# Side-chain replacements in a minibinder against a Fic-like C-terminal domain protein

The target was the filamentation induced by cAMP protein Fic-like C-terminal domain-containing protein from Gammaproteobacteria.

Target sequence: MIHLPVHPKAQEIISDPVSDPVTNLLYLLEQEDLGTAQLMKALNISHRSYFRKAYLQVGLDLGLIVMTLPDKPNSRNQKYHLTSKGKQLLQQVKER

Starting binder sequence: SKEAVLRAMEAEVRRFARYPLSEAKRRLVFEFGSSVVRRVAAAFEEEPGEPSPAEARQIMRTFRSFMSIAIRILSQ

Here is the predicted structure of the unmutated complex.
Amino acid sequence: MIHLPVHPKAQEIISDPVSDPVTNLLYLLEQEDLGTAQLMKALNISHRSYFRKAYLQVGLDLGLIVMTLPDKPNSRNQKYHLTSKGKQLLQQVKER
Amino acid sequence: SKEAVLRAMEAEVRRFARYPLSEAKRRLVFEFGSSVVRRVAAAFEEEPGEPSPAEARQIMRTFRSFMSIAIRILSQ
Repeated sequence: MIHLPVHPKAQEIISDPVSDPVTNLLYLLEQEDLGTAQLMKALNISHRSYFRKAYLQVGLDLGLIVMTLPDKPNSRNQKYHLTSKGKQLLQQVKER
Repeated sequence: SKEAVLRAMEAEVRRFARYPLSEAKRRLVFEFGSSVVRRVAAAFEEEPGEPSPAEARQIMRTFRSFMSIAIRILSQ
């Protein structure tokens, strides 16, 4: 049987913070700094351009994450680090 | 389709921009959401093919999450 998409109302928005895509990113980076490929694998995302331009970049724009090598944005050694703001947001989500 | 996803995102921007905030803050929500739509459109131009239903759902879930976070930040 093909797995059906979860209806938006049926999503565990409140009861499972690990199911929230942005919270999952923050949880991963709370443990250690990770690169693009490591994050894509852990988050099960296959589209590199989307992940870089719209997922990671938005996290950067909101100040939730930062690059470990800001002078070399396209480096294959680039990793991302969870900011204090990102940690605070993650703590707020955990408080329910 | 890519066009359907972008159109759905634009509708979400308008929905989130109606959150009860000051006029200036609602404008910031709209501007932030519109910028994310443009980033996704740019990424779509680099990728061949159409997103699967699962990928489209993932994009929308992620977008809604970022919009909610933006509102939380603006609400203090």

All structures were computed rather than measured, and every effect on binding is a prediction drawn from them.

## Leucine in place of Ser65

Following replacement of binder Ser65 with leucine, predicted binding fell far below that of the starting design, which remained the template (the best design so far). In helix 3, serine had hydrogen-bonded to target Asp20 and rested against target Val22. Leucine kept only the Val22 contact, suggesting that the aspartate needed a polar partner.

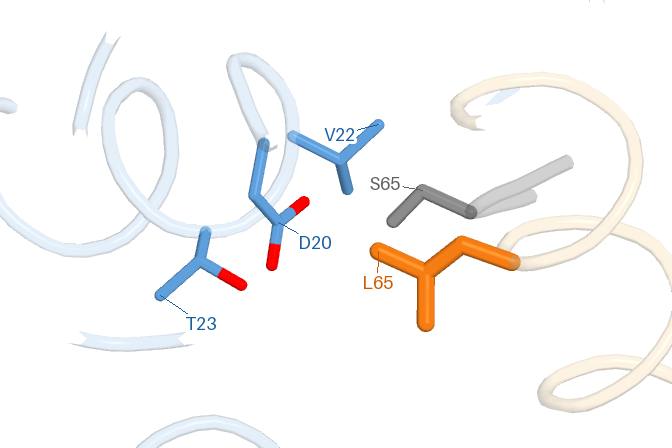
Leucine (orange) in place of binder Ser65 (gray), with target Asp20, Val22 and Thr23 (blue). Only one of the repeated predictions is pictured each time, with dashes for its possible hydrogen bonds; a bond that most other predictions lack is treated as absent in the text.

## Leucine in place of Ala42

Given leucine in place of Ala42, the binder was expected to bind about as well as the template. The larger helix 2 side chain packed against target Lys53, which alanine had only grazed, but this brought no evident benefit and was not kept.

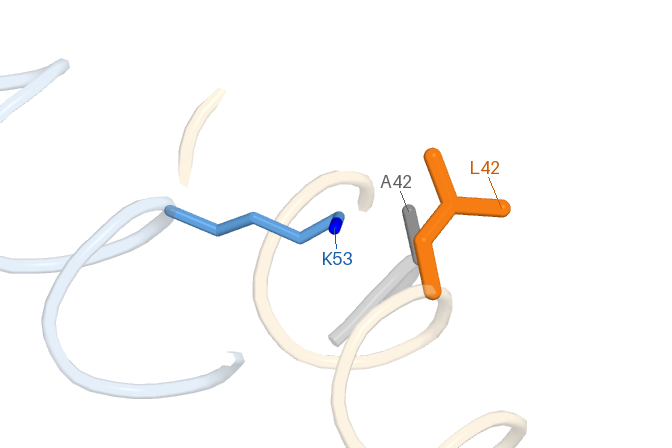
Leucine in place of binder Ala42, with target Lys53.

## Proline in place of Ala43

For proline in place of Ala43, the prediction was far worse binding. Alanine had sat against target Ser49, Tyr50 and Lys53, whereas the variant could not be placed reliably on the target. Proline lacks a backbone amide hydrogen and probably disrupted helix 2.

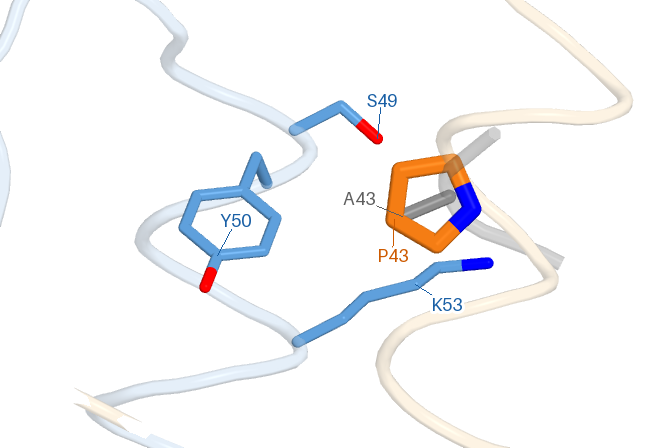
Proline in place of binder Ala43, with target Ser49, Tyr50 and Lys53.

## Isoleucine in place of Phe32

Isoleucine in place of Phe32 was examined next and predicted to reduce binding greatly. From helix 2, the ring had spanned target Val58 and Leu62, but isoleucine reached only Leu62. The shorter, branched side chain apparently covered too little of this hydrophobic patch.

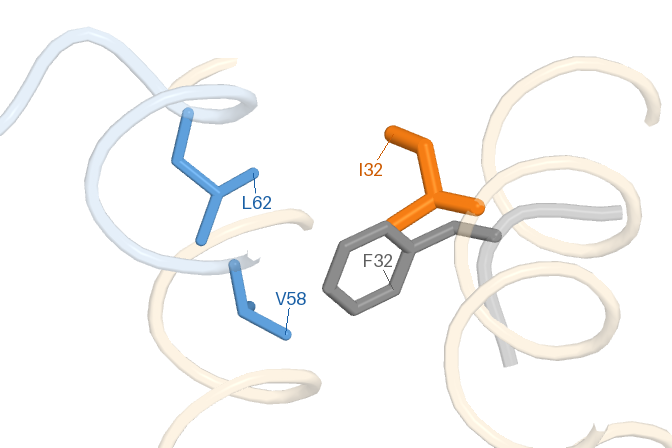
Isoleucine in place of binder Phe32, with target Val58 and Leu62.

## Tryptophan in place of Ile59

With tryptophan in place of Ile59, modelled binding was reduced. This helix 3 position kept its contact with target Tyr50 and added target His47. Those contacts did not explain the decline, although the bulky indole may have fitted less comfortably.

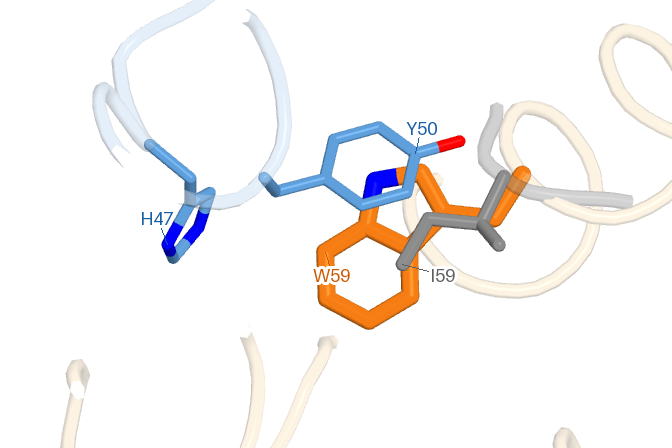
Tryptophan in place of binder Ile59, with target His47 and Tyr50.

## Lysine in place of Ala70

Following the introduction of lysine in place of Ala70, predicted binding was enhanced. Alanine had made no lasting target contact, whereas lysine reached from helix 3 to target Leu62. Its methylene chain may have extended the hydrophobic interface while leaving the charge in solvent. This variant became the template.

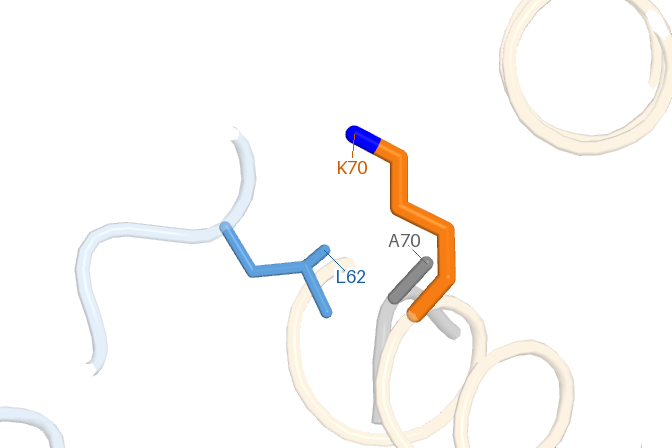
Lysine in place of binder Ala70, with target Leu62.

## Proline in place of Lys70

Given proline in place of Lys70, the binder was expected to bind far worse than the new template. The position lost its contact with target Leu62, and the binder shifted on the target. Distortion of helix 3 by proline was a likely cause.

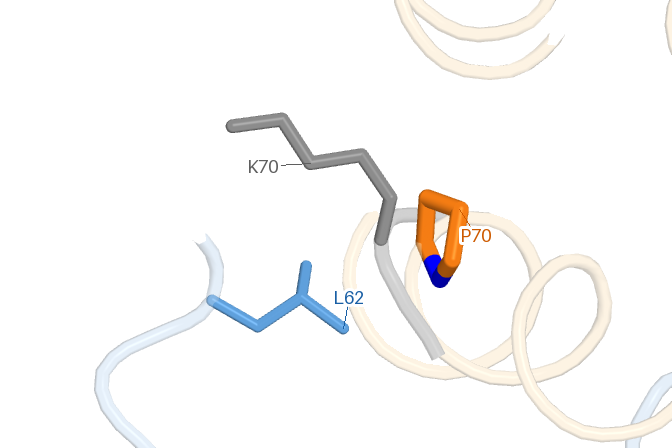
Proline in place of binder Lys70, with target Leu62.

## Tyrosine in place of Phe16

For tyrosine in place of Phe16, the prediction was essentially no difference. Neither ring engaged the target consistently from helix 1. Binder Lys70 lost its contact with target Leu62 at no clear cost, so that contact may not fully explain the lysine's benefit.

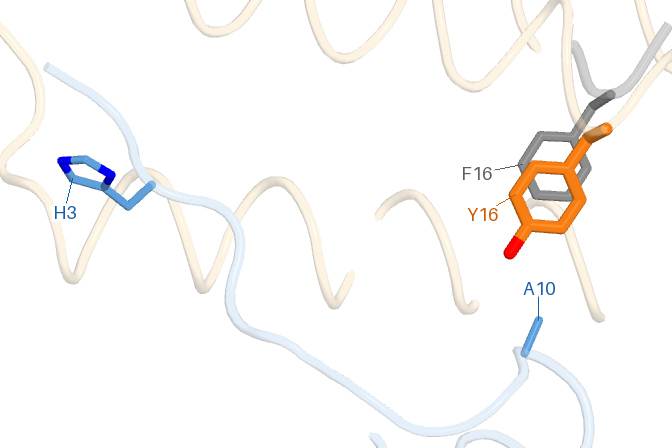
Tyrosine in place of binder Phe16, with target His3 and Ala10.

## Glycine in place of Thr62

Glycine in place of Thr62 was tested and predicted to reduce binding. Threonine had packed against target Tyr55, whereas glycine only skimmed target Pro21, Val22 and Tyr55, and the binder moved. Removing the side chain probably left a gap and made helix 3 more flexible.

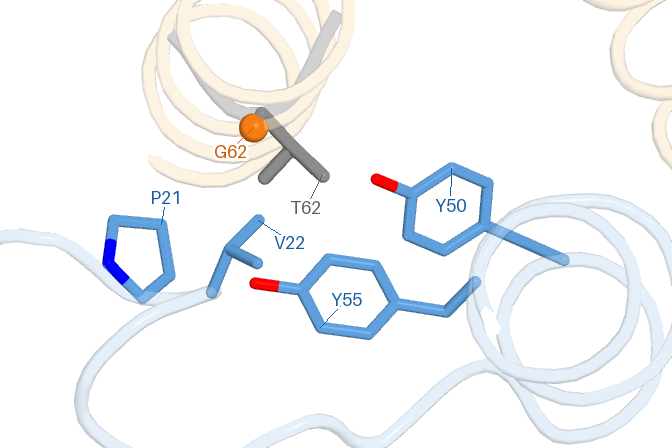
Glycine in place of binder Thr62, with target Pro21, Val22, Tyr50 and Tyr55.

## Tyrosine in place of Thr62

With tyrosine in place of Thr62, computed binding was sharply reduced. The ring contacted target Pro21, Val22, Ile45 and Tyr55, but the binder was displaced and its Ala43 lost contact with target Ser49 and Lys53. The site seemed too small to accept the ring without disturbing neighbouring contacts.

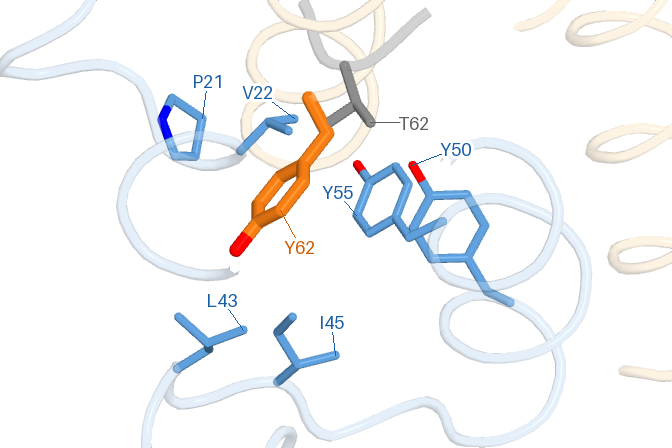
Tyrosine in place of binder Thr62, with target Pro21, Val22, Ile45 and Tyr55.

## Methionine in place of Arg15

Following replacement of Arg15 with methionine, predicted binding was largely unaltered. Arginine had no persistent target partner, while methionine reached from helix 1 to target His7. This peripheral contact may have been worth little, or been offset as binder Val40 parted from target Tyr50.

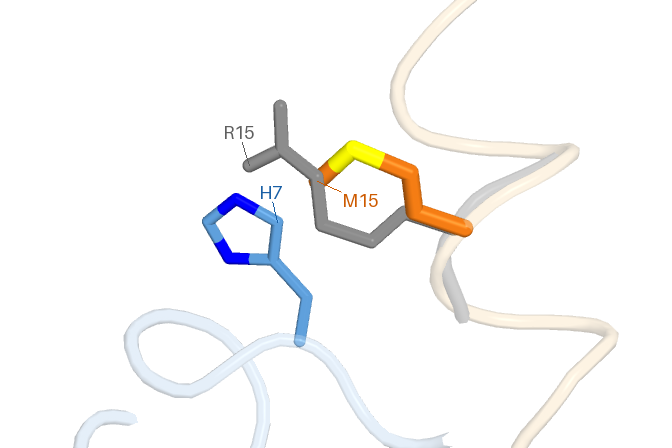
Methionine in place of binder Arg15, with target His7 and the earlier binder overlaid on the new pose.

## Leucine in place of Tyr19

Given leucine in place of Tyr19, the binder was expected to bind much as before. Neither side chain at this loop position held a stable contact with the target, which probably explained the tolerance.

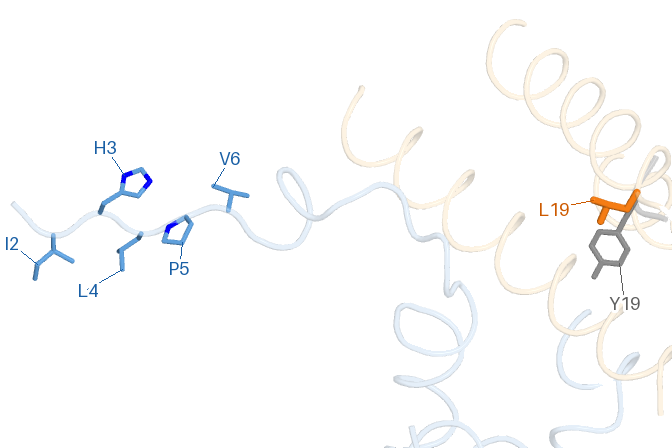
Leucine in place of binder Tyr19, with target residues Ile2 to Val6.

## Histidine in place of Arg15

For histidine in place of Arg15, the prediction was no appreciable difference. Histidine only brushed target His7, little more than arginine had done. Together with the methionine variant, this suggested that position 15 contributed little to the interface.

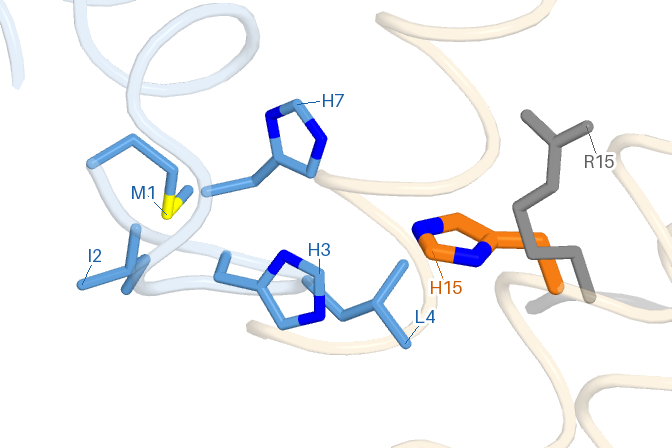
Histidine in place of binder Arg15, with target Met1 to Leu4 and His7.

## Leucine in place of Glu47

Leucine in place of Glu47 was examined and predicted to enhance binding. The loop glutamate had contacted target His47 and Ser49, hydrogen-bonding to the histidine and to the serine backbone. Leucine retained only packing against His47. The binder shifted, bringing its Ala42 against target Lys53 while giving up other contacts, including a hydrogen bond from its Glu55 to target His47.

The contacts alone did not account for the gain. Possibly the glutamate's hydrogen bonds had not repaid the cost of stripping water from its charge. This variant, carrying Leu47 and Lys70, became the template.

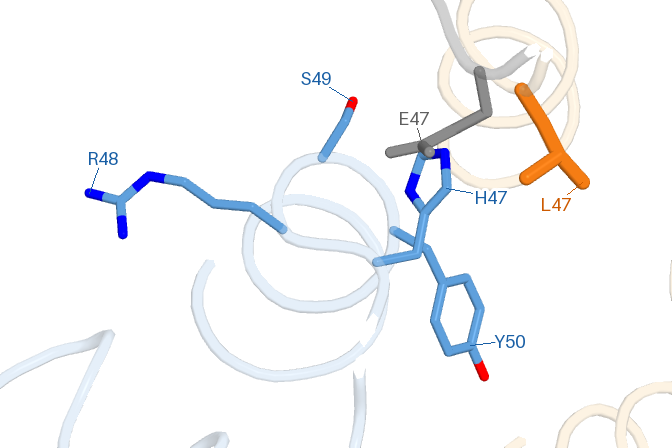
Leucine in place of binder Glu47, with target His47, Arg48, Ser49 and Tyr50.

## Valine in place of Thr62

With valine in place of Thr62, predicted binding fell below that of the new template. There, threonine both packed against and hydrogen-bonded to target Tyr55. Valine kept the packing and added target Pro21, but could not form the bond. Because the two side chains are similar in shape, the result pointed to a role for the hydroxyl.

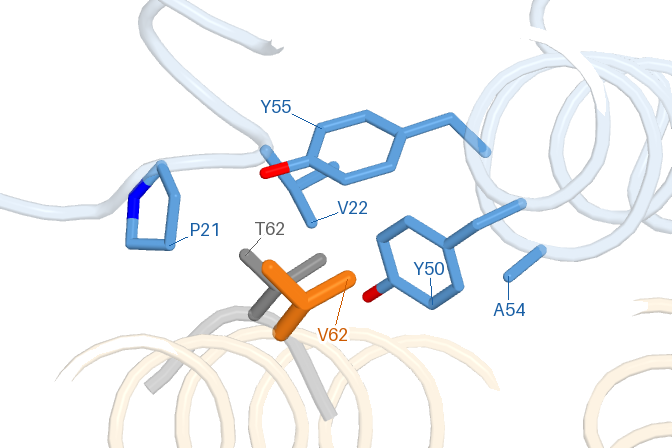
Valine in place of binder Thr62, with target Pro21, Val22 and Tyr55.

## Tyrosine in place of Arg39

Following replacement of Arg39 with tyrosine, modelled binding was about the same. From helix 2, arginine had lain along target Lys53 and Gln57 and formed a salt bridge with target Asp61. Tyrosine kept that packing, hydrogen-bonded to Asp61 and also reached target Val58, apparently an even trade. The template retained arginine.

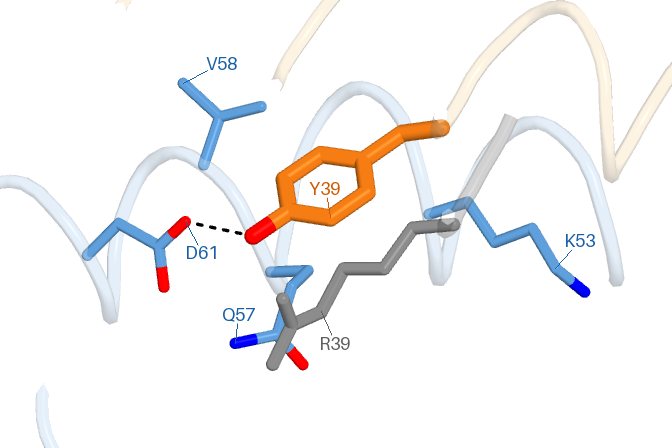
Tyrosine in place of binder Arg39, with target Lys53, Gln57, Val58 and Asp61.

## Alanine in place of Glu46

Given alanine in place of Glu46, the binder was expected to bind worse. At the end of helix 2, glutamate had formed a hydrogen bond with target Ser49 and a salt bridge with target Lys53. Alanine made neither and scarcely reached Ser49, suggesting that these polar interactions were useful.

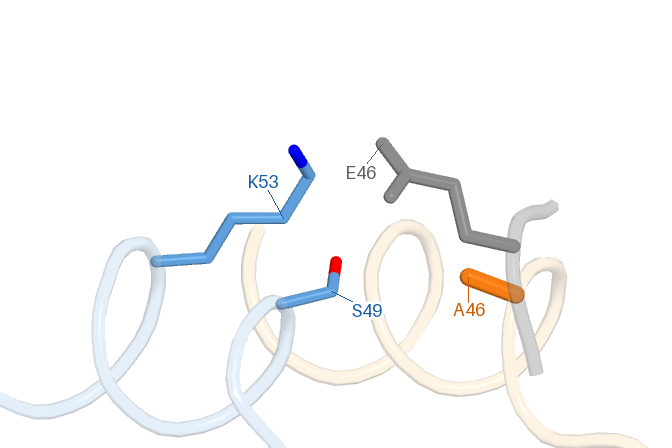
Alanine in place of binder Glu46, with target Ser49 and Lys53.

## Methionine in place of Val40

For methionine in place of Val40, the prediction was far worse binding. Valine, in helix 2, had made only glancing contact with target Tyr50 and Ala54. Methionine packed against Tyr50, but binder Ala42 left target Lys53 and binder Thr62 lost its hydrogen bond to target Tyr55. The longer side chain may have crowded the interface.

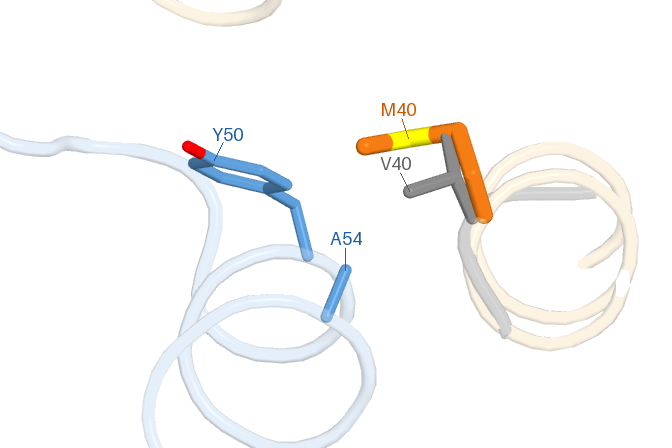
Methionine in place of binder Val40, with target Tyr50 and Ala54 and the earlier binder overlaid on the new pose.

## Glutamate in place of Ala42

Glutamate in place of Ala42 was tested and predicted to have little effect on binding. The binder moved, and glutamate lay against target Lys53 as alanine had, without forming a salt bridge. Placing opposite charges side by side was apparently not enough, and the template was unchanged.

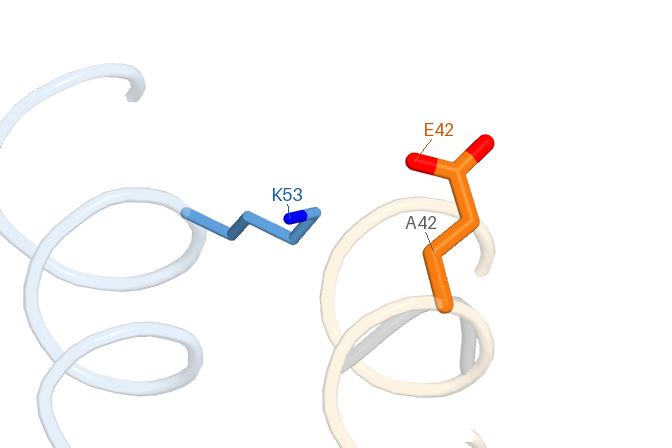
Glutamate in place of binder Ala42, with target Lys53.

## The final design and the target's preferences

The best design carried lysine in place of Ala70 and leucine in place of Glu47. It had a confidently modelled interface and was predicted to bind far better than the starting design.

Final binder sequence: SKEAVLRAMEAEVRRFARYPLSEAKRRLVFEFGSSVVRRVAAAFEELPGEPSPAEARQIMRTFRSFMSIKIRILSQ

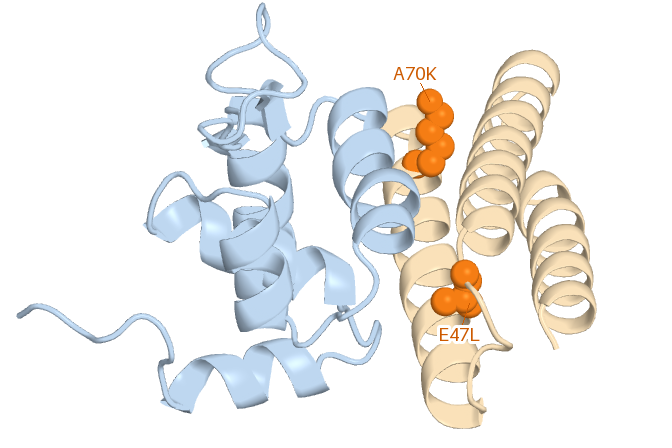
The final complex, with the target in pale blue, the binder in pale orange and its Leu47 and Lys70 side chains as orange spheres.

Binder helices 2 and 3 carried most of the modelled interface. Their Phe32, Val36, Phe66, Ile69 and Ile73 covered a hydrophobic surface that included target Val22, Val58 and Leu62. Of these positions only 32 was varied, and the predictions favored its aromatic ring. They also favored leucine at binder position 47 beside target His47, and lysine at 70 beside target Leu62.

Among the binder's polar residues, the predictions favored small hydroxyl-bearing side chains at 62 and 65, facing target Tyr55 and Asp20, and glutamate at 46 for target Ser49 and Lys53. Either arginine or tyrosine at 39 suited target Asp61, while the replacements at binder positions 15, 16, 19 and 42 made little difference. The predictions argued against proline within the contacting helices and against added bulk at binder positions 40, 59 and 62, even where the larger side chain made new contacts.